# Antibody replacements around an aspartate loop

An aspartate in a proline-rich loop lies at the centre of this site, touched by both chains of the starting antibody Fv. The target is a bacterial protein, although it is catalogued as "RNA signal recognition particle 4.5S RNA". Every structure and effect on binding described here comes from computation, not measurement.

Target sequence: MNYVDGFVVGVKEENRETYRRHAQIAAGVFKEYGALNVVECWGDDVPEGKLTSFPMAVKLEPGEVVVFSWVVWPSRAARDEGMKKVMADPRTQPDALPMPFDGKRLIYGGFEVIVDV

Starting Fv: VH: QVQLVQSGAEVKKPGASVKVSCKASGYISDEYVMNWMRQAPGQGLEWMGWIHPLLDLIKYADKFQGRVTFTLDTSISTAYMELSRLRSDDTAVYYCARFEPRSSDGYYWGQGTLVTVSS VL: DVVMTQSPLSLPVTLGQPASISCRSSQSVLFLGYLNSLHWYLQKPGQSPQLLIYKASDRASGVPDRFSGSGSGTDFTLKISRVEAEDVGVYYCMQILEAPRTFGQGTKLEIK

Backbone model:
């Protein structure tokens, strides 16, 4: 059963290309350590919401766009090992790959796949 | 082993510019992240910024914005830092430091370049 | 900007005795809730800084096991279990989570 890590964050519009380059490098490292798929999505039609929304969840600031991303793993065990290796790899460290967004406002988590059609 | 060799010490007058070179030798990665730091005499380390060709990104610390320029010539593995409109409080040892992603040690520092600004 | 505050700034130590240096950040340097983006450097007299501890607790290649790093988030400690003569110099903590990269003020370790 596949397992998914999800990520949501605000990114300044002017940083779209820098974000894409960052995401491309990071995706390569995820794949190297066993991820099946890495998808990065730039917000297009994202409602503002009233009680809650993607923008509210990430405390979106003026001039930012919501980015929605996920990483698919073949199992929870593969994800635990792969994620540990990704986070320890020098190529993903802020030294090598500075975040083009405010990391304090990044939300993320692990999810079991319950429907895959 | 990667070594970073910087250009020699320089003496400059206020208002002039200085260009410090930083040449990498040994193992060369296709990922060239170069940081620049400085250290005034008897003082601590101060980050000036970086150049990150893979992200197409150059970042200058706000204090130096408008006076500093980083460039990279990948054909000769050399980075450059140019600081303009020099003042006496720009007197410092200037360091380049390269992050090497394929090395467990992370950073390699140049030997430093003393720039003295005096009238 | 993330302000890094070291304590003490001057650390006279008797040979063979332990030493401890504190580094506190003005905001968390924990990357993605997992990785402490904090390095320790030693600058020996007349030399460039050299990496001592990376990711708060991992010793760089060739660093003696009498050096150890600990802490998380905002509070970090470098310990030397028994100070030797070659340990003299200025110790810096550096956060690498965000730009601008910032250093502590430095801790000058001297033998009494």
């Amino acid at each position: 059963m596949n397992y998914v890590d999800g990520f949501v964050v605000g990114v300044k519009e002017e940083n779209r290309e820098t974000y894409r380059r960052h995401a491309q490098i990071a995706a390569g490292v995820f794949k190297e350590y066993g991820a099946l798929n890495v998808v990065e999505c730039w917000g297009d039609d994202v409602p503002e919401g009233k009680l809650t929304s993607f923008p509210m969840a990430v405390k979106l600031e003026p001039g930012e766009v919501v980015v929605f991303s996920w990483v698919v793993w073949p199992s929870r065990a593969a994800r635990d090992e792969g994620m540990k290796k990704v986070m320890a790899d020098p190529r993903t460290q802020p030294d090598a790959l500075p975040m083009p967004f405010d990391g304090k406002r990044l939300i993320y988590g692990g999810f079991e796949v319950i429907v895959d059609v | 082993q990667v070594q970073l060799v910087q250009s020699g010490a320089e003496v400059k007058k206020p208002g002039a510019s200085v260009k410090v070179s930083c040449k990498a030798s040994g193992y060369i990665s296709d990922e060239y992240v170069m940081n620049w730091m400085r250290q005034a005499p008897g003082q601590g380390l101060e980050w000036m910024g970086w150049i990150h060709p893979l992200l197409d990104l150059i970042k200058y610390a706000d204090k130096f914005q408008g006076r500093v320029t980083f460039t990279l010539d990948t054909s000769i593995s050399t980075a450059y830092m140019e600081l303009s409109r020099l003042r006496s409080d720009d007197t410092a040892v200037y360091y380049c430091a390269r992050f090497e992603p394929r090395s467990s040690d992370g950073y390699y520092w140049g030997q430093g370049t003393l720039v003295t600004v005096s009238s | 900007d993330v302000v890094m505050t070291q304590s003490p700034l001057s650390l006279p130590v008797t040979l063979g005795q332990p030493a401890s240096i504190s580094c506190r950040s003005s905001q968390s340097v924990l990357f993605l809730g997992y990785l402490n983006s904090l390095h320790w450097y030693l600058q020996k007299p007349g030399q460039s800084p050299q990496l001592l501890i990376y990711k708060a607790s991992d010793r760089a290649s060739g660093v003696p096991d009498r050096f150890s790093g600990s802490g998380s988030g905002t509070d970090f400690t470098l310990k030397i279990s028994r100070v030797e003569a070659e340990d003299v110099g200025v110790y810096y903590c550096m956060q690498i989570l965000e730009a601008p990269r910032t250093f502590g003020q430095g801790t000058k370790l001297e033998i009494k």

Numbering is sequential along each chain. H: and L: mark the binder's heavy and light chains, while target residues, such as the central D95, have no prefix. Each trial modifies the incumbent, the best design so far, and is compared with it.

## H:D56R, L:L32R and L:L97W

What do two arginines and a tryptophan do? They are predicted to be tolerated, without gain, so the start remains the incumbent. H:R56 adds a backbone hydrogen bond with T18 but puts positive charge beside R21. L:R32 keeps M87 while losing L106 and Y108, and L:W97 trades M99 for K104. Gains and losses may cancel.

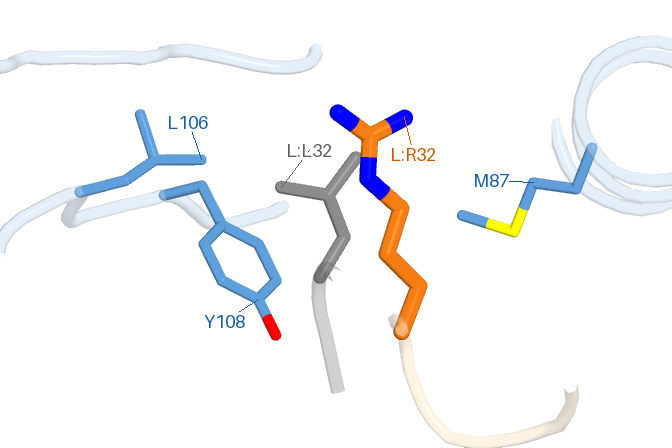
L:L32R near M87, L106 and Y108, with the old side chain gray, the new one orange and target residues blue. Here and below, any dashes link polar atoms that lie close in one sampled model; a bond that most other predictions lack is treated as absent in the text.

## H:F99K, L:L35V and L:R101W

What if the chains trade aromatic and basic side chains while a leucine shrinks? Computed binding goes up sharply, making this the incumbent. H:K99 lies against D95, as phenylalanine did, and its charge plausibly suits that acid. L:W101 packs against D95, replacing arginine's hydrogen bond to the P94 backbone. L:V35 stays peripheral, and H:P101 gains a backbone hydrogen bond with R91. No single replacement can take the credit.

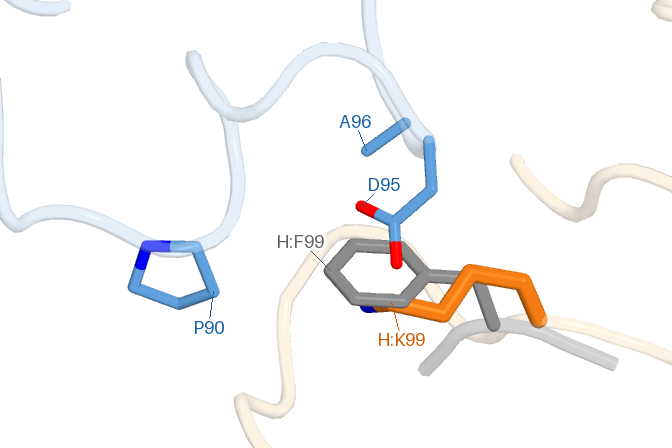
H:F99K with target P90, D95 and A96.

## H:S103T, L:L32V, L:V35I and L:L97D

How do three beta-branched residues and an acid fare? The variant ranks worse and is dropped. L:V32 retains M87, L:I35 settles against A88, and the other two positions remain marginal. The cost may be indirect, since L:Y34 loses M83 and K84, and H:Y107 stops packing against D95.

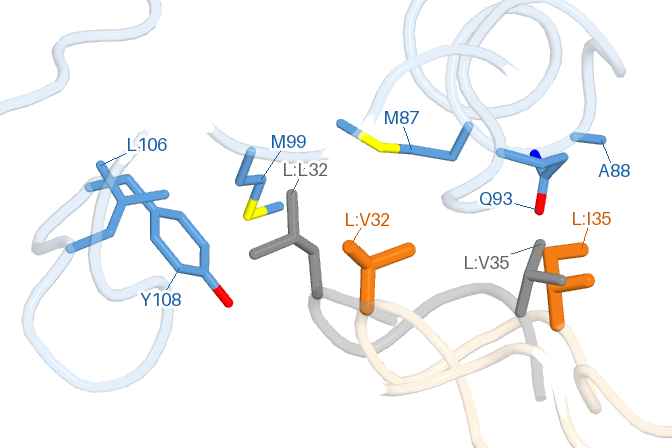
L:L32V and L:V35I with target M87, A88, Q93 and L106.

## H:L55F, H:D56Q and L:F31V

Does the site favor a ring added to CDR-H2, a neutralized neighbor and a ring removed from CDR-L1? Computed binding goes down, and the incumbent stays. H:F55 gains I25 but loses P98, while H:L54 loses I25. L:V31 meets M87 instead of P94 and M99, suggesting that valine is too short to cover that nonpolar patch.

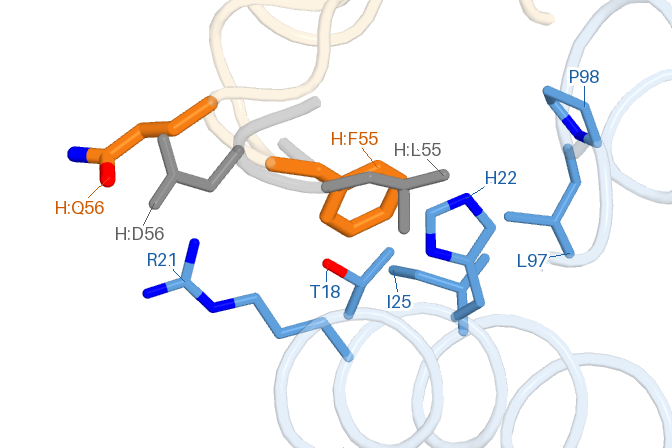
H:L55F and H:D56Q with target R21, H22, I25 and P98.

## H:S104K and L:Y34A

What follows from adding a lysine and trimming a tyrosine? The pair is predicted to be damaging and is not kept. H:K104 only grazes P90, as serine did. The tyrosine spanned M83, K84 and M87, whereas alanine reaches only M87, so reduced coverage of this helix is a likely cost.

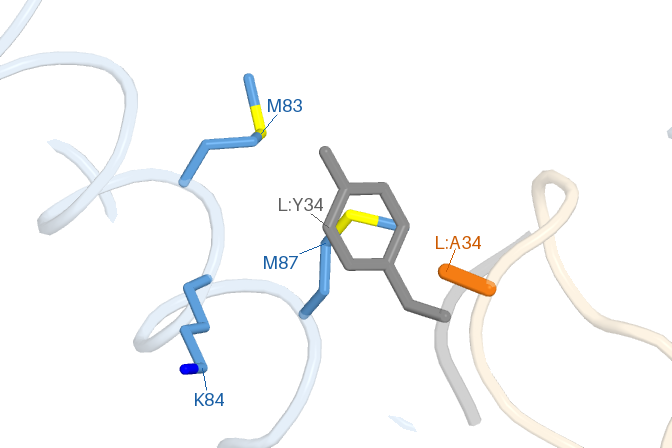
L:Y34A with target M83, K84 and M87.

## H:S103G and H:S104D

Can glycine and aspartate stand in for two CDR-H3 serines? By the model, this variant is less likely to bind, and it is set aside. Both serines merely brushed P90. H:G103 still does, while H:D104 has no stable partner. Salt bridges form from H:K99 to D95 and H:R102 to E32, but contacts with R91 and L97 disappear. A change in loop shape may outweigh the new charge pairs.

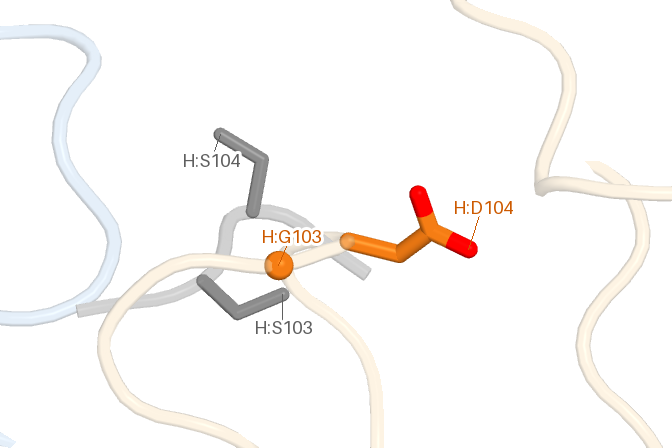
H:S103G and H:S104D, with the old binder laid onto the new pose.

## H:H52F, L:Y34I, L:V35L and L:I96F

What does a more hydrophobic surface bring? Computed binding is about level, so the incumbent holds. H:F52 cannot make histidine's hydrogen bond to the A96 backbone, but adds L97. L:I34 keeps M83 and M87 without K84, while L:L35 and L:F96 both gain packing against P94. Extra nonpolar contact may offset the losses.

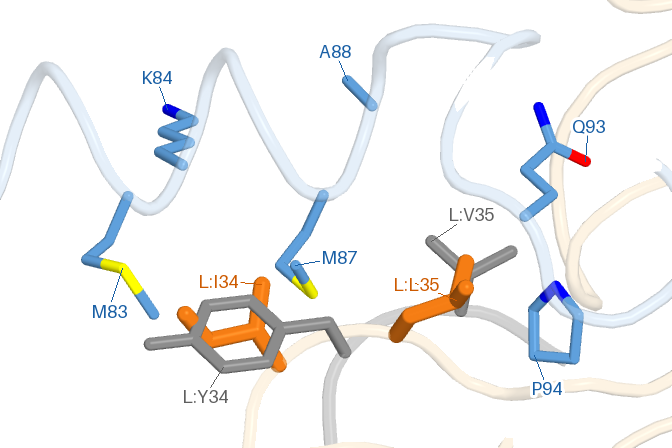
L:Y34I and L:V35L with target M83, K84, M87, Q93 and P94.

## L:L32M and L:I96V

How does a flexible methionine fare alongside a smaller valine? The pair is predicted to be advantageous and is carried forward. In the previous incumbent, L:L32 packed only against M87, but methionine also reaches F7, L106 and Y108. Its unbranched chain plausibly fits this hydrophobic patch better. L:V96 preserves isoleucine's contact with D95 and may also contribute.

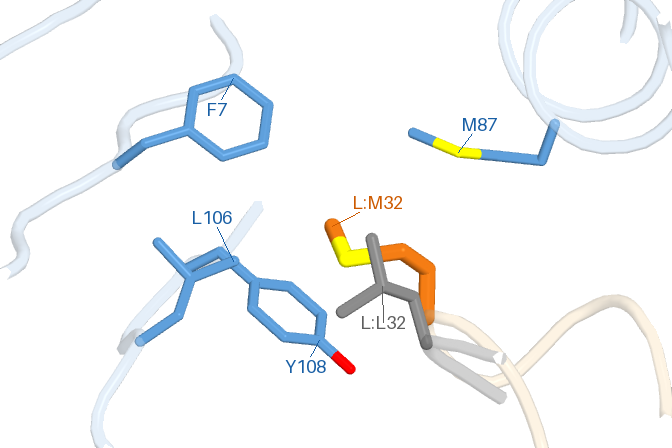
L:L32M with target F7, M87, L106 and Y108.

## H:L55T, L:G33V, L:V35Y and L:E98D

What comes of a threonine, a bulkier CDR-L1 and a shorter acid? The design ranks worse, leaving the incumbent in place. H:T55 gains a backbone hydrogen bond with T18 but loses L97, and L:Y35 gives up A88. L:V33 and L:D98 keep their predecessors' contacts. Poorer hydrophobic fit may be responsible, as L:M32 also loses L106.

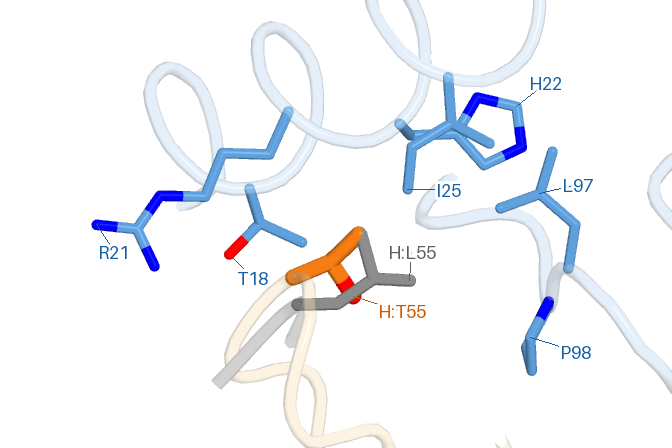
H:L55T with target T18, R21, H22 and L97.

## H:V33W, H:K99F, H:Y107N and L:F31W

How does the site respond to two tryptophans and new residues facing D95? Computed binding goes down steeply, and the variant is discarded. H:F99 and H:N107 lose their predecessors' hold on D95. H:W33 meets A88 and its neighbors instead of A96, and L:W31 leaves P94 for V86 and T92. The antibody sits differently, perhaps displaced by the large rings, which makes individual effects hard to separate.

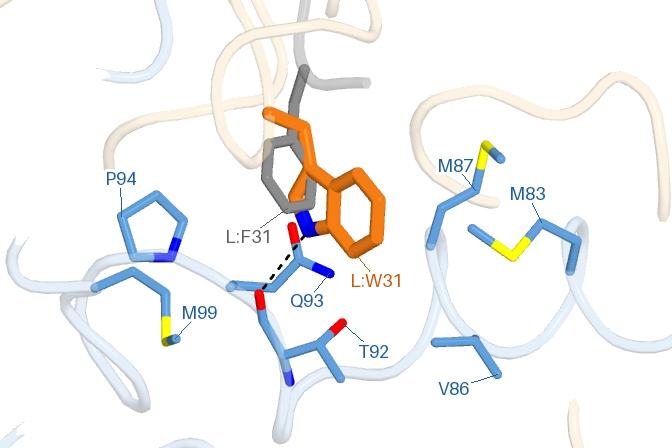
L:F31W with target V86, M87, T92 and P94.

## H:L55I, L:F31V, L:S37P and L:L97I

Do four aliphatic replacements suit the interface? They are predicted to be damaging, and none is retained. H:I55 exchanges L97 for P98, L:P37 packs against P94, and L:I97 remains marginal. L:V31 loses the ring's contacts with M87 and P94, again suggesting that valine lacks the reach.

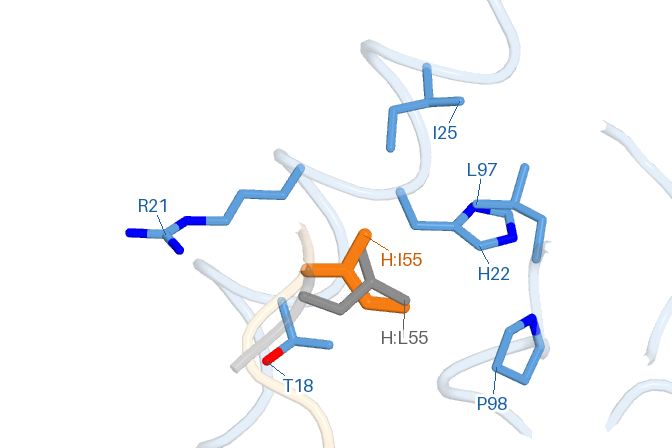
H:L55I with target R21, H22, L97 and P98.

## H:K99Y, L:V35T and L:E98S

What happens with three hydroxyl-bearing side chains? The model finds this design less likely to bind, so the incumbent continues. H:Y99 still contacts D95 and A96 but lacks lysine's charge, and L:S98 loses the salt bridge to K104. New hydrogen bonds from L:T35 to Q93 and the M87 backbone apparently do not compensate.

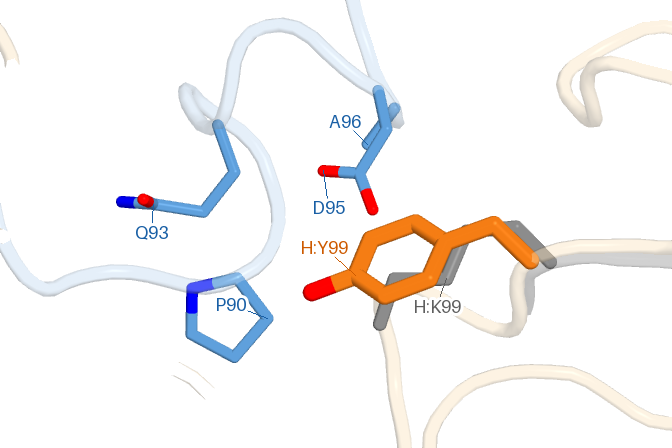
H:K99Y with target P90, Q93, D95 and A96.

## H:V33L, H:P101L, H:Y107E and L:V35T

Where do two leucines, a glutamate and a threonine leave the design? It ranks about the same and is not adopted. H:E107 loses D95, and H:L101 trades the backbone bond with R91 for packing against A96. H:L33 shifts from A96 to P98, and L:T35 leaves A88 to hydrogen-bond with Q93. The lost contacts seem replaceable in this setting.

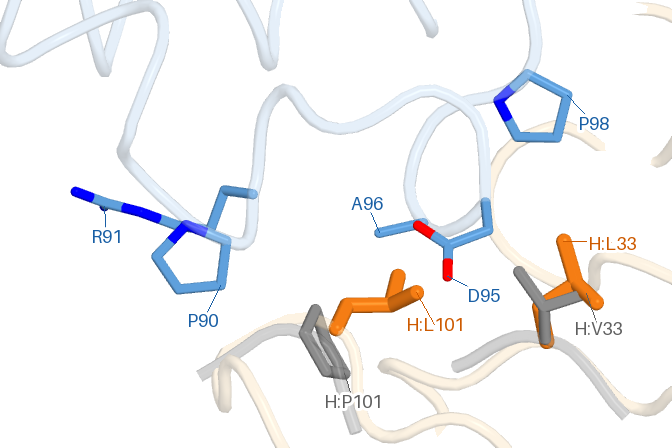
H:P101L and H:V33L with target R91, D95, A96 and P98.

## H:D56F, H:S103E and L:Y34L

What if CDR-H2 gains a ring, CDR-H3 gains an acid and a tyrosine becomes leucine? Computed binding goes down, and the incumbent is unchanged. H:F56 packs against R21, while H:E103 finds no lasting contact. L:L34 keeps only M87, as alanine did, again pointing to lost helix coverage. H:L54 also loses I25.

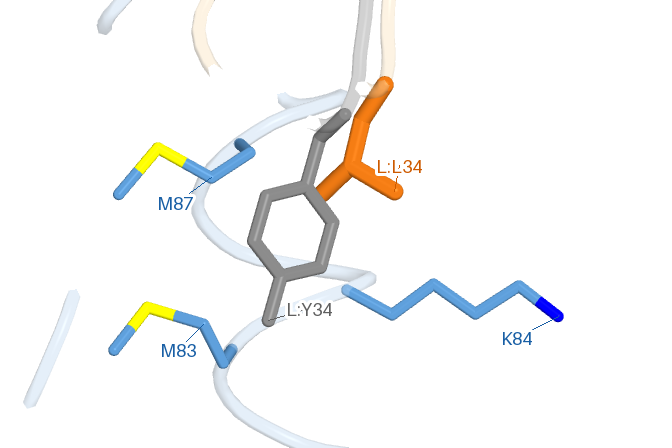
L:Y34L with target M83, K84 and M87.

## H:L57E, H:E100D, H:P101I and H:S104G

How does a CDR-H2 glutamate combine with three CDR-H3 replacements? The design ranks better and becomes the incumbent. H:E57 rests against T18, which leucine only skimmed. H:I101 keeps proline's backbone bond with R91 and adds packing against A96. H:D100 and H:G104 still make little or no contact. The added packing may help, though altered loop flexibility could matter too.

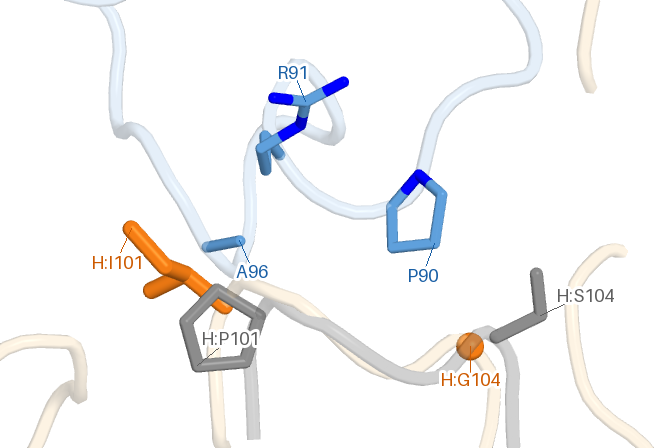
H:P101I and H:S104G with target P90, R91 and A96.

## The resulting design

This last incumbent is the best overall, ranking far better than the start, with a confidently predicted interface. It carries H:L57E, H:F99K, H:E100D, H:P101I, H:S104G, L:L32M, L:L35V, L:I96V and L:R101W.

Final Fv: VH: QVQLVQSGAEVKKPGASVKVSCKASGYISDEYVMNWMRQAPGQGLEWMGWIHPLLDEIKYADKFQGRVTFTLDTSISTAYMELSRLRSDDTAVYYCARKDIRSGDGYYWGQGTLVTVSS VL: DVVMTQSPLSLPVTLGQPASISCRSSQSVLFMGYVNSLHWYLQKPGQSPQLLIYKASDRASGVPDRFSGSGSGTDFTLKISRVEAEDVGVYYCMQVLEAPWTFGQGTKLEIK

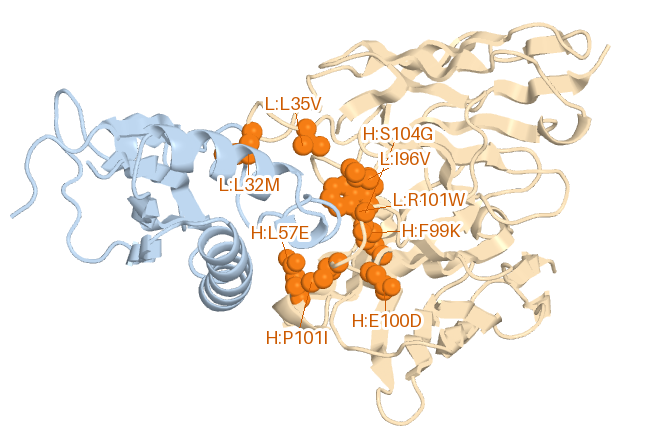
The whole final complex, with the target pale blue, the binder pale orange and side chains that differ from the start as orange spheres.

## What this target wants

Because replacements come in groups, preferences at single positions are inferences. Around D95, the predictions favor mixed chemistry: positive H:K99, aromatic L:W101, compact L:V96 and hydrogen bonds from L:H39 and H:Y107, though that tyrosine is not indispensable.

On one flank, they favor hydrophobic reach, with L:F31 over P94 and M99, flexible L:M32 against M87, L106 and Y108, and a residue like L:Y34 that covers both M83 and M87. On the other, H:W50 and H:H52 cover P98, while H:L54 and H:L55 supply aliphatic packing around I25, R21 and L97. Aliphatic H:I101 beside A96 and acidic L:E98 beside K104 extend the interface.

The predictions disfavor combinations that shrink L:F31 to valine, uncover M83, replace H:L55, exchange H:K99 for an aromatic residue or add tryptophans at H:V33 and L:F31. A new hydrogen bond or salt bridge does not ensure better computed binding when other contacts are lost.